The target is Head-to-tail stopper, and the binder is a minibinder of 75 residues.

Target sequence: MATTTPDRVTVQPAGAATCDVCQGRVDTSSTVTFADGTYSRRCSTHEDAKFDRAGVRRPLPATDIAPNTRVRLIGSQGYTGTFIRYYAPMPSGKRNVEVRWDRADVVMTVLETQIEAI

Starting binder sequence: MEKEVLAELAKYYDKDGEERVAILTLYKIGEDRYELDVRIKKGGKVIDRLIYFVRSKNSKNLTTFAFEFVLSIIQ

Co-folded model of the target and the binder:
């Protein structure tokens, strides 16, 4: 049958969240993203890969912008860059994106709603 | 890694006829890794807080870019 242990793709530090395995509220958490297009928020105990099959897993939202797409900052002239990736949604539902900005060759995040493909 | 404050800026601006202040604090949080914390205040109260993650190998222009970038989008 399809994966009995989901392949994890990324683990990113996150802020305060409720662990999707134990339902414990923690001030520091991680978001684990899986190859099946889902993610799960984990406390430090349940970040361990042996728990990858456990707990609540949430679908990753759709993505419109491919890696390496040229983008610009909406509403502010002169900021263009190269799109790198989406972050998993924050508990608020908002999602950051990572862009390499041309001006200073700086990688800096913004909200996904603040950029558009050129 | 523990945060180290590299720079801080307060910028007063007008939005919808009301004065606001953005307090931008740039932290170093690791090798070539930074966090920009932005607090927006109105009437002495923080009404919004934004956090931006930054990576850069060129620290000389980092602060200027990051501050100008954020100031261009807070309105």
């Amino acid at each position: 049958m399809a994966t009995t242990t989901p392949d994890r793709v990324t683990v990113q530090p996150a802020g305060a969240a409720t662990c999707d395995v134990c339902q414990g509220r923690v001030d520091t958490s991680s978001t684990v993203t899986f190859a099946d297009g889902t993610y799960s928020r984990r406390c430090s105990t349940h970040e361990d890969a042996k728990f990858d099959r456990a707990g609540v897993r949430r679908p990753l939202p759709a993505t419109d912008i491919a890696p390496n797409t040229r983008v610009r900052l909406i509403g502010s002239q002169g900021y263009t860059g190269t799109f790198i990736r989406y972050y998993a949604p924050m508990p608020s539902g908002k999602r950051n994106v990572e862009v390499r900005w041309d001006r200073a060759d700086v990688v800096m995040t913004v909200l996904e709603t603040q950029i558009e493909a050129i | 890694m523990e945060k180290e404050v590299l720079a801080e800026l307060a910028k007063y601006y007008d939005k919808d006829g009301e004065e606001r202040v953005a307090i931008l604090t740039l932290y170093k949080i690791g090798e070539d890794r930074y966090e920009l914390d932005v607090r927006i205040k109105k009437g002495g109260k923080v009404i919004d807080r934004l956090i931006y993650f930054v990576r850069s190998k060129n620290s000389k222009n980092l602060t200027t870019f990051a501050f100008e970038f954020v100031l261009s989008i807070i309105q």

Everything below is computational: structures are modelled, and each outcome comes from a computed interface score, not from an assay.

The first step paired two mutations on the binder's strand 4, I51N and R55H. In the starting design, I51 had no steady contact with the target. R55 formed a salt bridge with the target's E98, shared a backbone hydrogen bond with V107 and packed against V107. Predicted binding was greatly reduced, so the starting design remained the parent sequence. The model no longer placed this region confidently, so there were no new contacts to read. Losing arginine's firm positive charge opposite E98 may have contributed, but the two mutations cannot be separated.

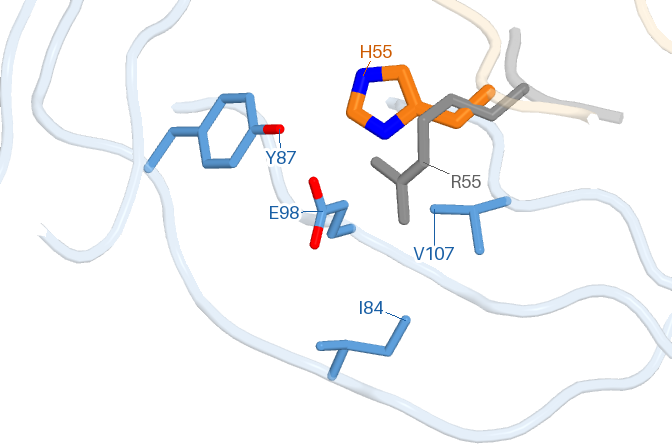
Close-up of R55H, with the old side chain in gray, the new one in orange and the target's I84, Y87, E98 and V107 in blue. Only one of the repeated predictions is pictured each time, with dashes for its possible hydrogen bonds; only those that persist from model to model count as bonds in the text.

The second step kept R55H and combined it with F65V on helix 1. F65 lay against the target's Y79, W101, R103, A104 and V106, while R55 had the E98 and V107 contacts just described. The double mutant ranked far worse than the parent sequence and was dropped. Neither new side chain had a reliable position. Valine is smaller than phenylalanine and has no aromatic ring, so it probably filled the F65 site poorly, but this pair alone cannot show which mutation mattered.

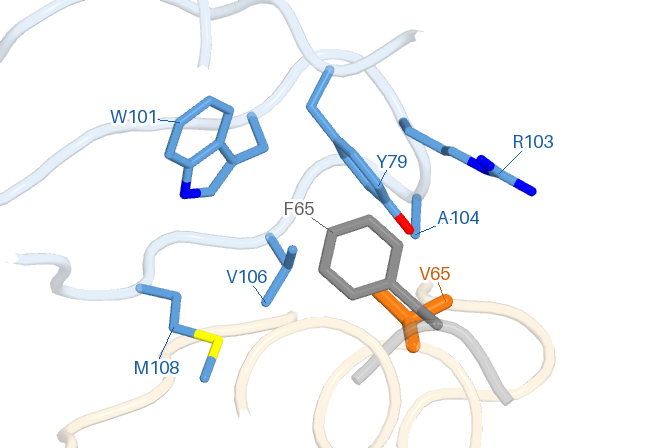
Close-up of F65V, with the target's Y79, W101, R103, A104, V106 and M108.

Next came R55E with F69Y. The first reversed the charge of the residue facing the target's E98. The second added a hydroxyl to a helix 1 phenylalanine that packed on L73, Y79, W101, M108 and V110 of the target. This pair was predicted to destabilize the complex severely, and the parent sequence stayed as it was. No dependable contacts could be assigned to either residue. A glutamate near E98 would be expected to repel it, and the tyrosine brought a polar group to a largely apolar site; either or both could be responsible.

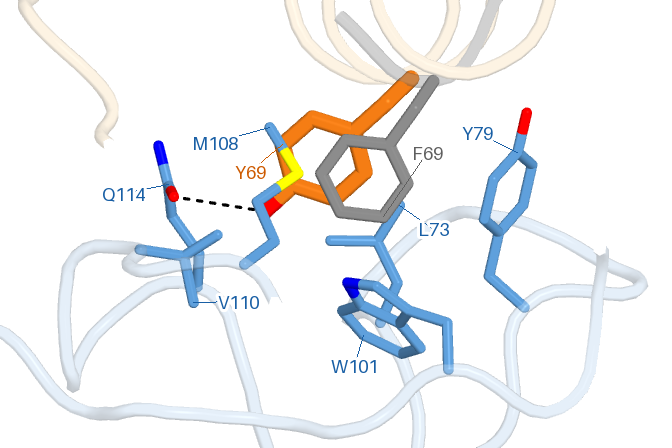
Close-up of F69Y, with the target's L73, Y79, W101, M108, V110 and Q114.

The fourth step changed Y52 on strand 4 to asparagine and E68 on helix 1 to leucine. Y52 packed on the target's M108 and V110, whereas E68 only grazed Y79. Predicted binding was essentially unchanged, and the pair was not carried forward. N52 still packed on M108 and its side chain gained a hydrogen bond to the backbone of T109, but its packing on V110 was gone. L68 touched Y79 as lightly as before, and the binder's F53 picked up contact with Y87. Perhaps the new polar contact offset the lost packing, though the paired design leaves this open.

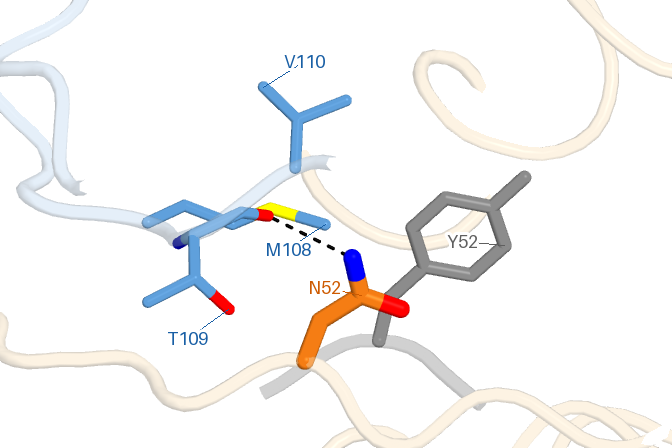
Close-up of Y52N, with the target's M108, T109 and V110.

The fifth step joined L36W on strand 3 to F65Y on helix 1. L36 made only marginal contact with the target's M108; F65 still had its broad packing against Y79, W101, R103, A104 and V106. The result ranked far below the parent sequence, which was retained. Neither replacement was placed with confidence. Tyrosine keeps the aromatic ring but adds a polar hydroxyl, and tryptophan is much bulkier than leucine. Either change might have been disruptive, and the step does not say which.

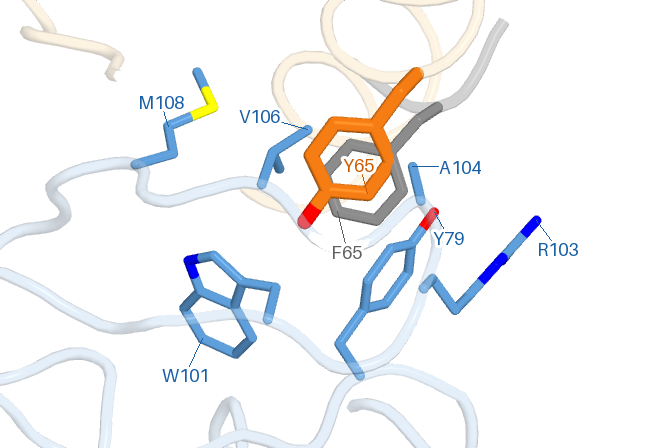
Close-up of F65Y, with the target's Y79, W101, R103, A104, V106 and M108.

A single mutation followed: F65I, at the same helix 1 position and facing the same five target residues. On its own it reduced predicted binding drastically, so it was discarded. The modelled placement of I65 was too uncertain to interpret. Isoleucine is apolar, so greasiness alone does not seem to be enough here; the likely loss is the flat aromatic ring that sat against W101 and its neighbors.

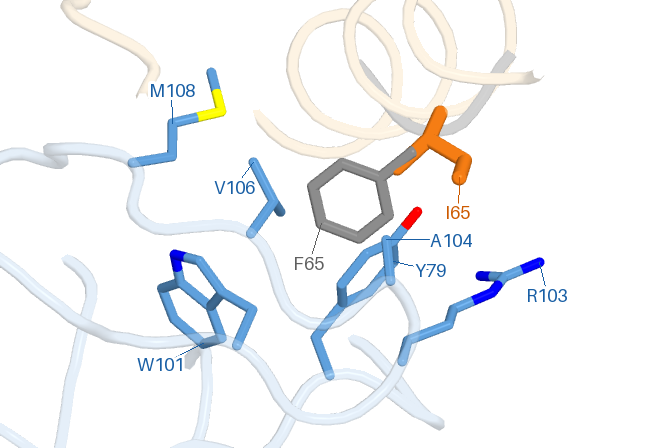
Close-up of F65I, with the target's Y79, W101, R103, A104, V106 and M108.

The seventh step moved along helix 1 to I73S. I73 packed on the target's L73, a residue that happens to share its number. The mutation ranked far worse, and the parent sequence was kept. S73 made only slight contact with the target's L73 and Q114, and the neighboring binder residue S72 lost its hydrogen bond to the target's S76. The probable reason is that serine is small and polar, and so a poor replacement for an apolar side chain against leucine.

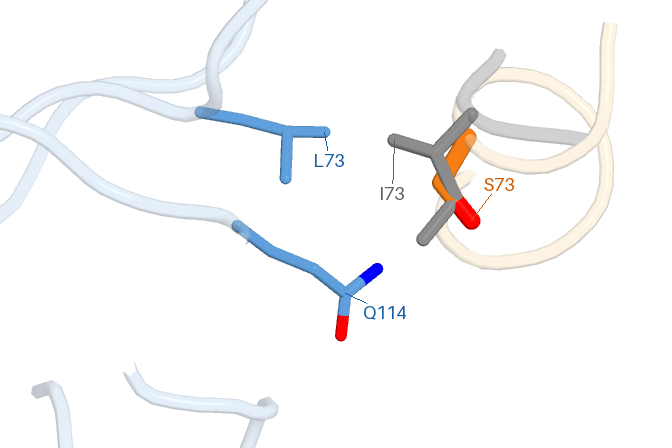
Close-up of I73S, with the target's L73 and Q114.

Then A66V was tried, also on helix 1, where alanine had only slight contact with the target's M108. The change left the ranking about where it was, and the parent sequence was not replaced. V66 did pack more fully on M108, as expected from a larger apolar side chain, but that extra contact brought no clear predicted gain.

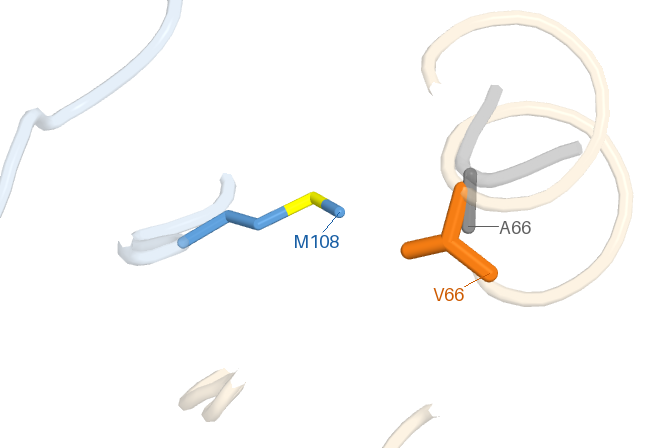
Close-up of A66V, with the target's M108.

The ninth step returned to position 65 with F65L, again replacing the phenylalanine that covered Y79, W101, R103, A104 and V106. Predicted binding fell sharply, and the mutation was rejected. L65 could not be positioned confidently. Leucine is apolar and fairly large, yet it has no ring, which again points to aromaticity as the likely requirement.

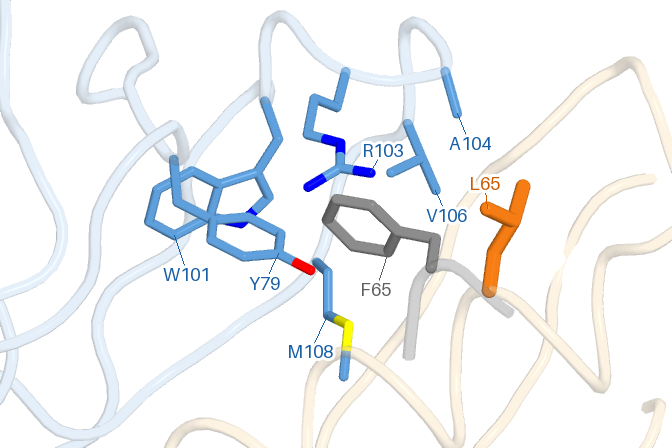
Close-up of F65L, with the target's Y79, W101, R103, A104, V106 and M108.

F65V was now tested alone, without R55H. The old side chain and its five target partners were the same as before. This single change was predicted to destabilize the complex strongly, and the parent sequence survived unaltered. Once more the new residue had no trustworthy placement. Valine's small, ringless side chain is the likely problem. The result also clarifies the second step: F65V is enough by itself for a large loss, while the effect of R55H remains unknown.

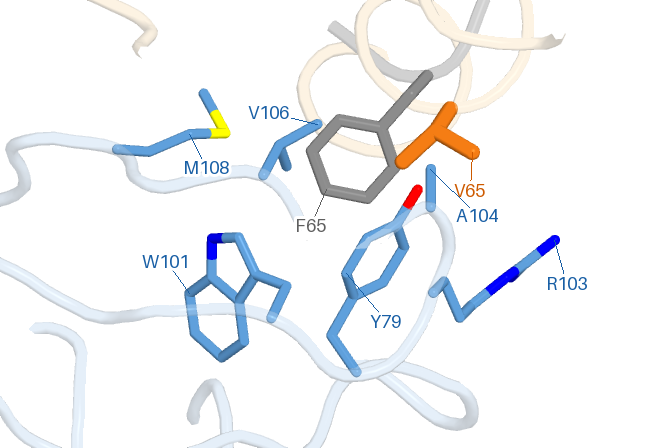
Close-up of F65V on its own, with the target's Y79, W101, R103, A104, V106 and M108.

The eleventh step replaced two phenylalanines with leucine: F53L on strand 4 and F69L on helix 1. F53 packed on the target's T109 and made backbone hydrogen bonds to it; F69 packed on L73, Y79, W101, M108 and V110. Together the mutations improved predicted binding, and the double mutant became the new parent sequence. L53 kept the backbone bonds to T109 and now packed on Q12, P13 and Y87. L69 held its contacts with L73, Y79, W101 and M108 but not V110, and S72 lost its hydrogen bond to S76. Leucine, being apolar, evidently suits both sites in the model, but the gain cannot be assigned to either mutation.

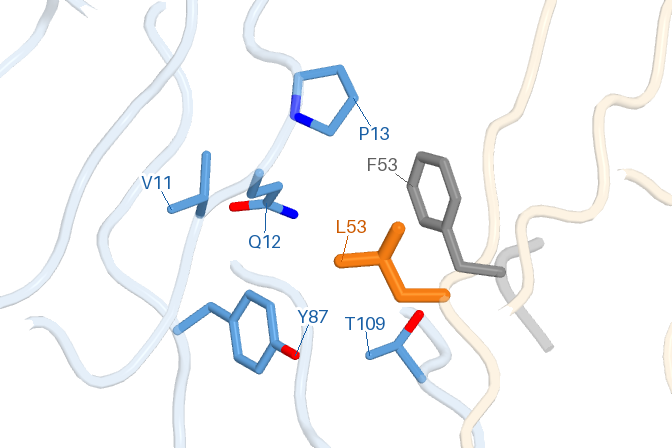
Close-up of F53L, with the target's V11, Q12, P13, Y87 and T109.

Working from that new parent sequence, the next step made Y52H on strand 4. Y52 packed on the target's M108 and V110. The mutant ranked better and became the parent sequence in its turn. H52 kept both packing contacts and its side chain added a hydrogen bond to the backbone of T109, while the binder's L50 now packed on L111. Histidine is both aromatic and polar, which may be why it could combine the two kinds of contact; N52 had gained the hydrogen bond but lost V110.

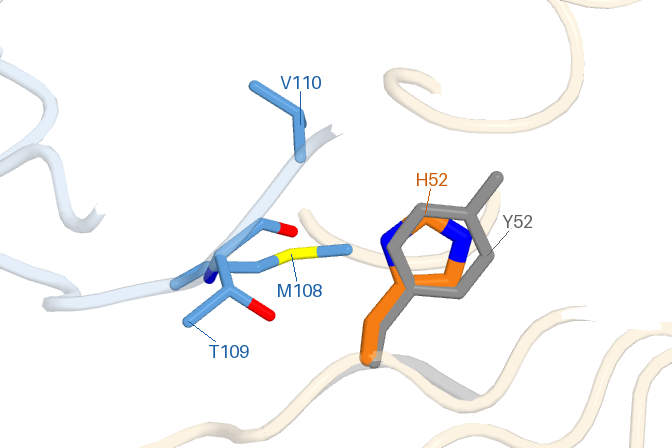
Close-up of Y52H, with the target's M108, T109 and V110.

The thirteenth step combined L50E on strand 4 with A66M on helix 1. L50 packed on the target's L111, and A66 packed on M108. Predicted binding was reduced, and the parent sequence was retained. Yet E50 formed a salt bridge with K94 and still packed on L111, M66 stayed on M108, and the binder's S56 gained contact with V106. The listed contacts therefore do not explain the loss, nor can it be pinned on one mutation.

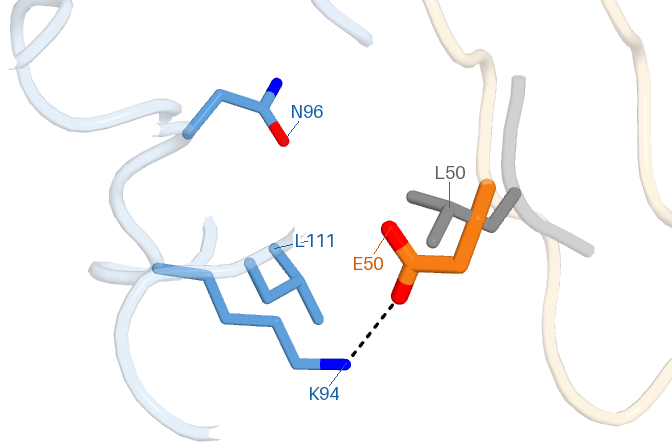
Close-up of L50E, with the target's K94, N96 and L111.

R55T then tested position 55 alone. The arginine had its salt bridge to the target's E98, along with its backbone bond to V107 and packing there. The ranking barely moved, and the mutation was not adopted. T55 kept the backbone bond but lost the salt bridge and the packing. Elsewhere, the binder's D48 gained a salt bridge with K94, and S72 lost its packing on Y79. The new charge pair may have compensated for the lost one, but this is uncertain.

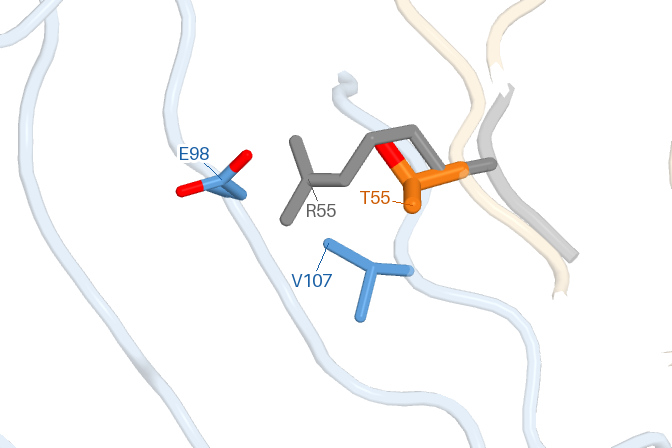
Close-up of R55T, with the target's E98 and V107.

The following step was L69D on helix 1, where L69 packed on the target's L73, Y79, W101 and M108. It ranked far worse, leaving the parent sequence in place. D69 had no confident position. A negative charge in such a largely apolar setting is the likely cause.

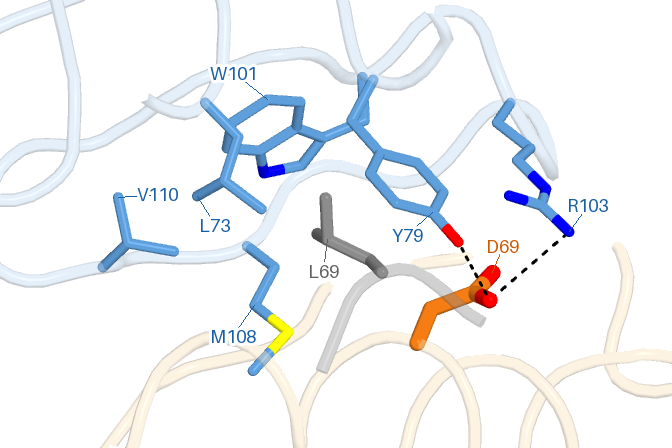
Close-up of L69D, with the target's L73, Y79, W101, R103, M108 and V110.

The last step paired R55L with E68W. R55 still bridged to the target's E98 and contacted V107, and E68 still only brushed Y79. Predicted binding was reduced, so the pair was dropped. L55 kept its backbone bond and packing at V107 but could not form the salt bridge, and W68 gained no more than light contact with Y79. The missing charge pair may have mattered, although R55T managed without it, and the bulky tryptophan is an equally possible culprit.

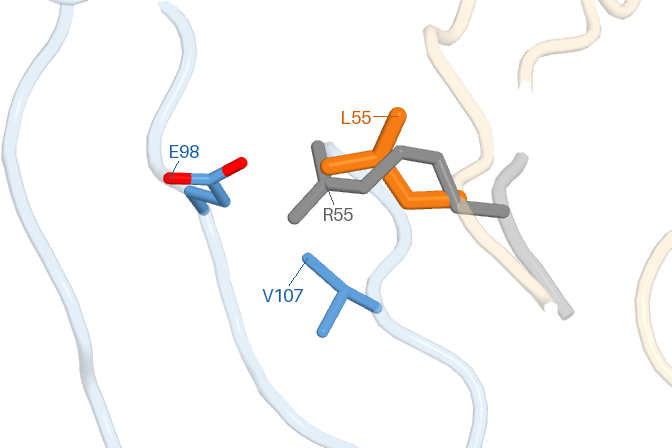
Close-up of R55L, with the target's E98 and V107.

The best design overall is therefore the parent sequence set by Y52H, which carries F53L, F69L and Y52H. It ranks far better than the starting design, and its interface is modelled with confidence.

Final binder sequence: MEKEVLAELAKYYDKDGEERVAILTLYKIGEDRYELDVRIKKGGKVIDRLIHLVRSKNSKNLTTFAFELVLSIIQ

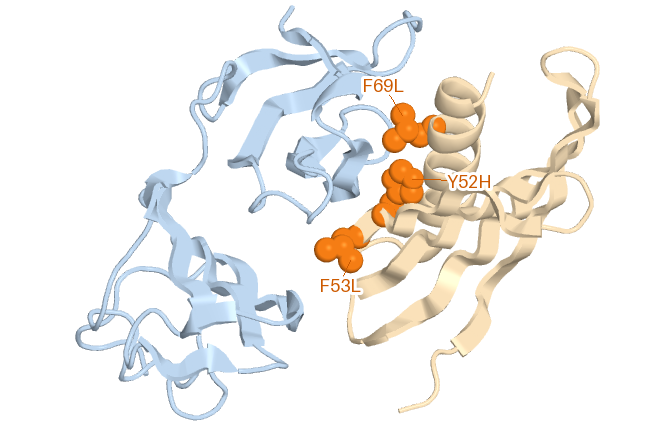
The whole final complex, with the target in pale blue, the binder in pale orange and the side chains that differ from the start as orange spheres.

What does this target want from a binder? The predictions favor an apolar helix face beside a strand that bonds along the target's edge. On the helix, position 65 is the most demanding: phenylalanine covers Y79, W101, R103, A104 and V106, and valine, isoleucine and leucine each failed there alone. Tyrosine also failed, but only alongside L36W, so keep phenylalanine and treat tyrosine as doubtful. Position 69 calls for an apolar side chain such as leucine against L73, Y79, W101 and M108; aspartate is to be avoided. Position 73 favors isoleucine over serine against L73. At position 66, alanine is adequate, and added bulk has shown no predicted benefit.

On the strand, histidine at 52 pairs packing on M108 and V110 with a hydrogen bond to T109's backbone. Leucine at 53 fits beside Y87 while the backbone holds T109, though its own share of the gain is unproven. Arginine at 55 is a sensible partner for E98, but threonine ranked about equally, so the salt bridge looks helpful at most, not essential. Leucine at 50 is a reasonable choice against L111; the case against glutamate there is clouded by A66M. The broader lesson is that an extra contact does not guarantee a better predicted binder, and that paired mutations leave questions only single ones can answer.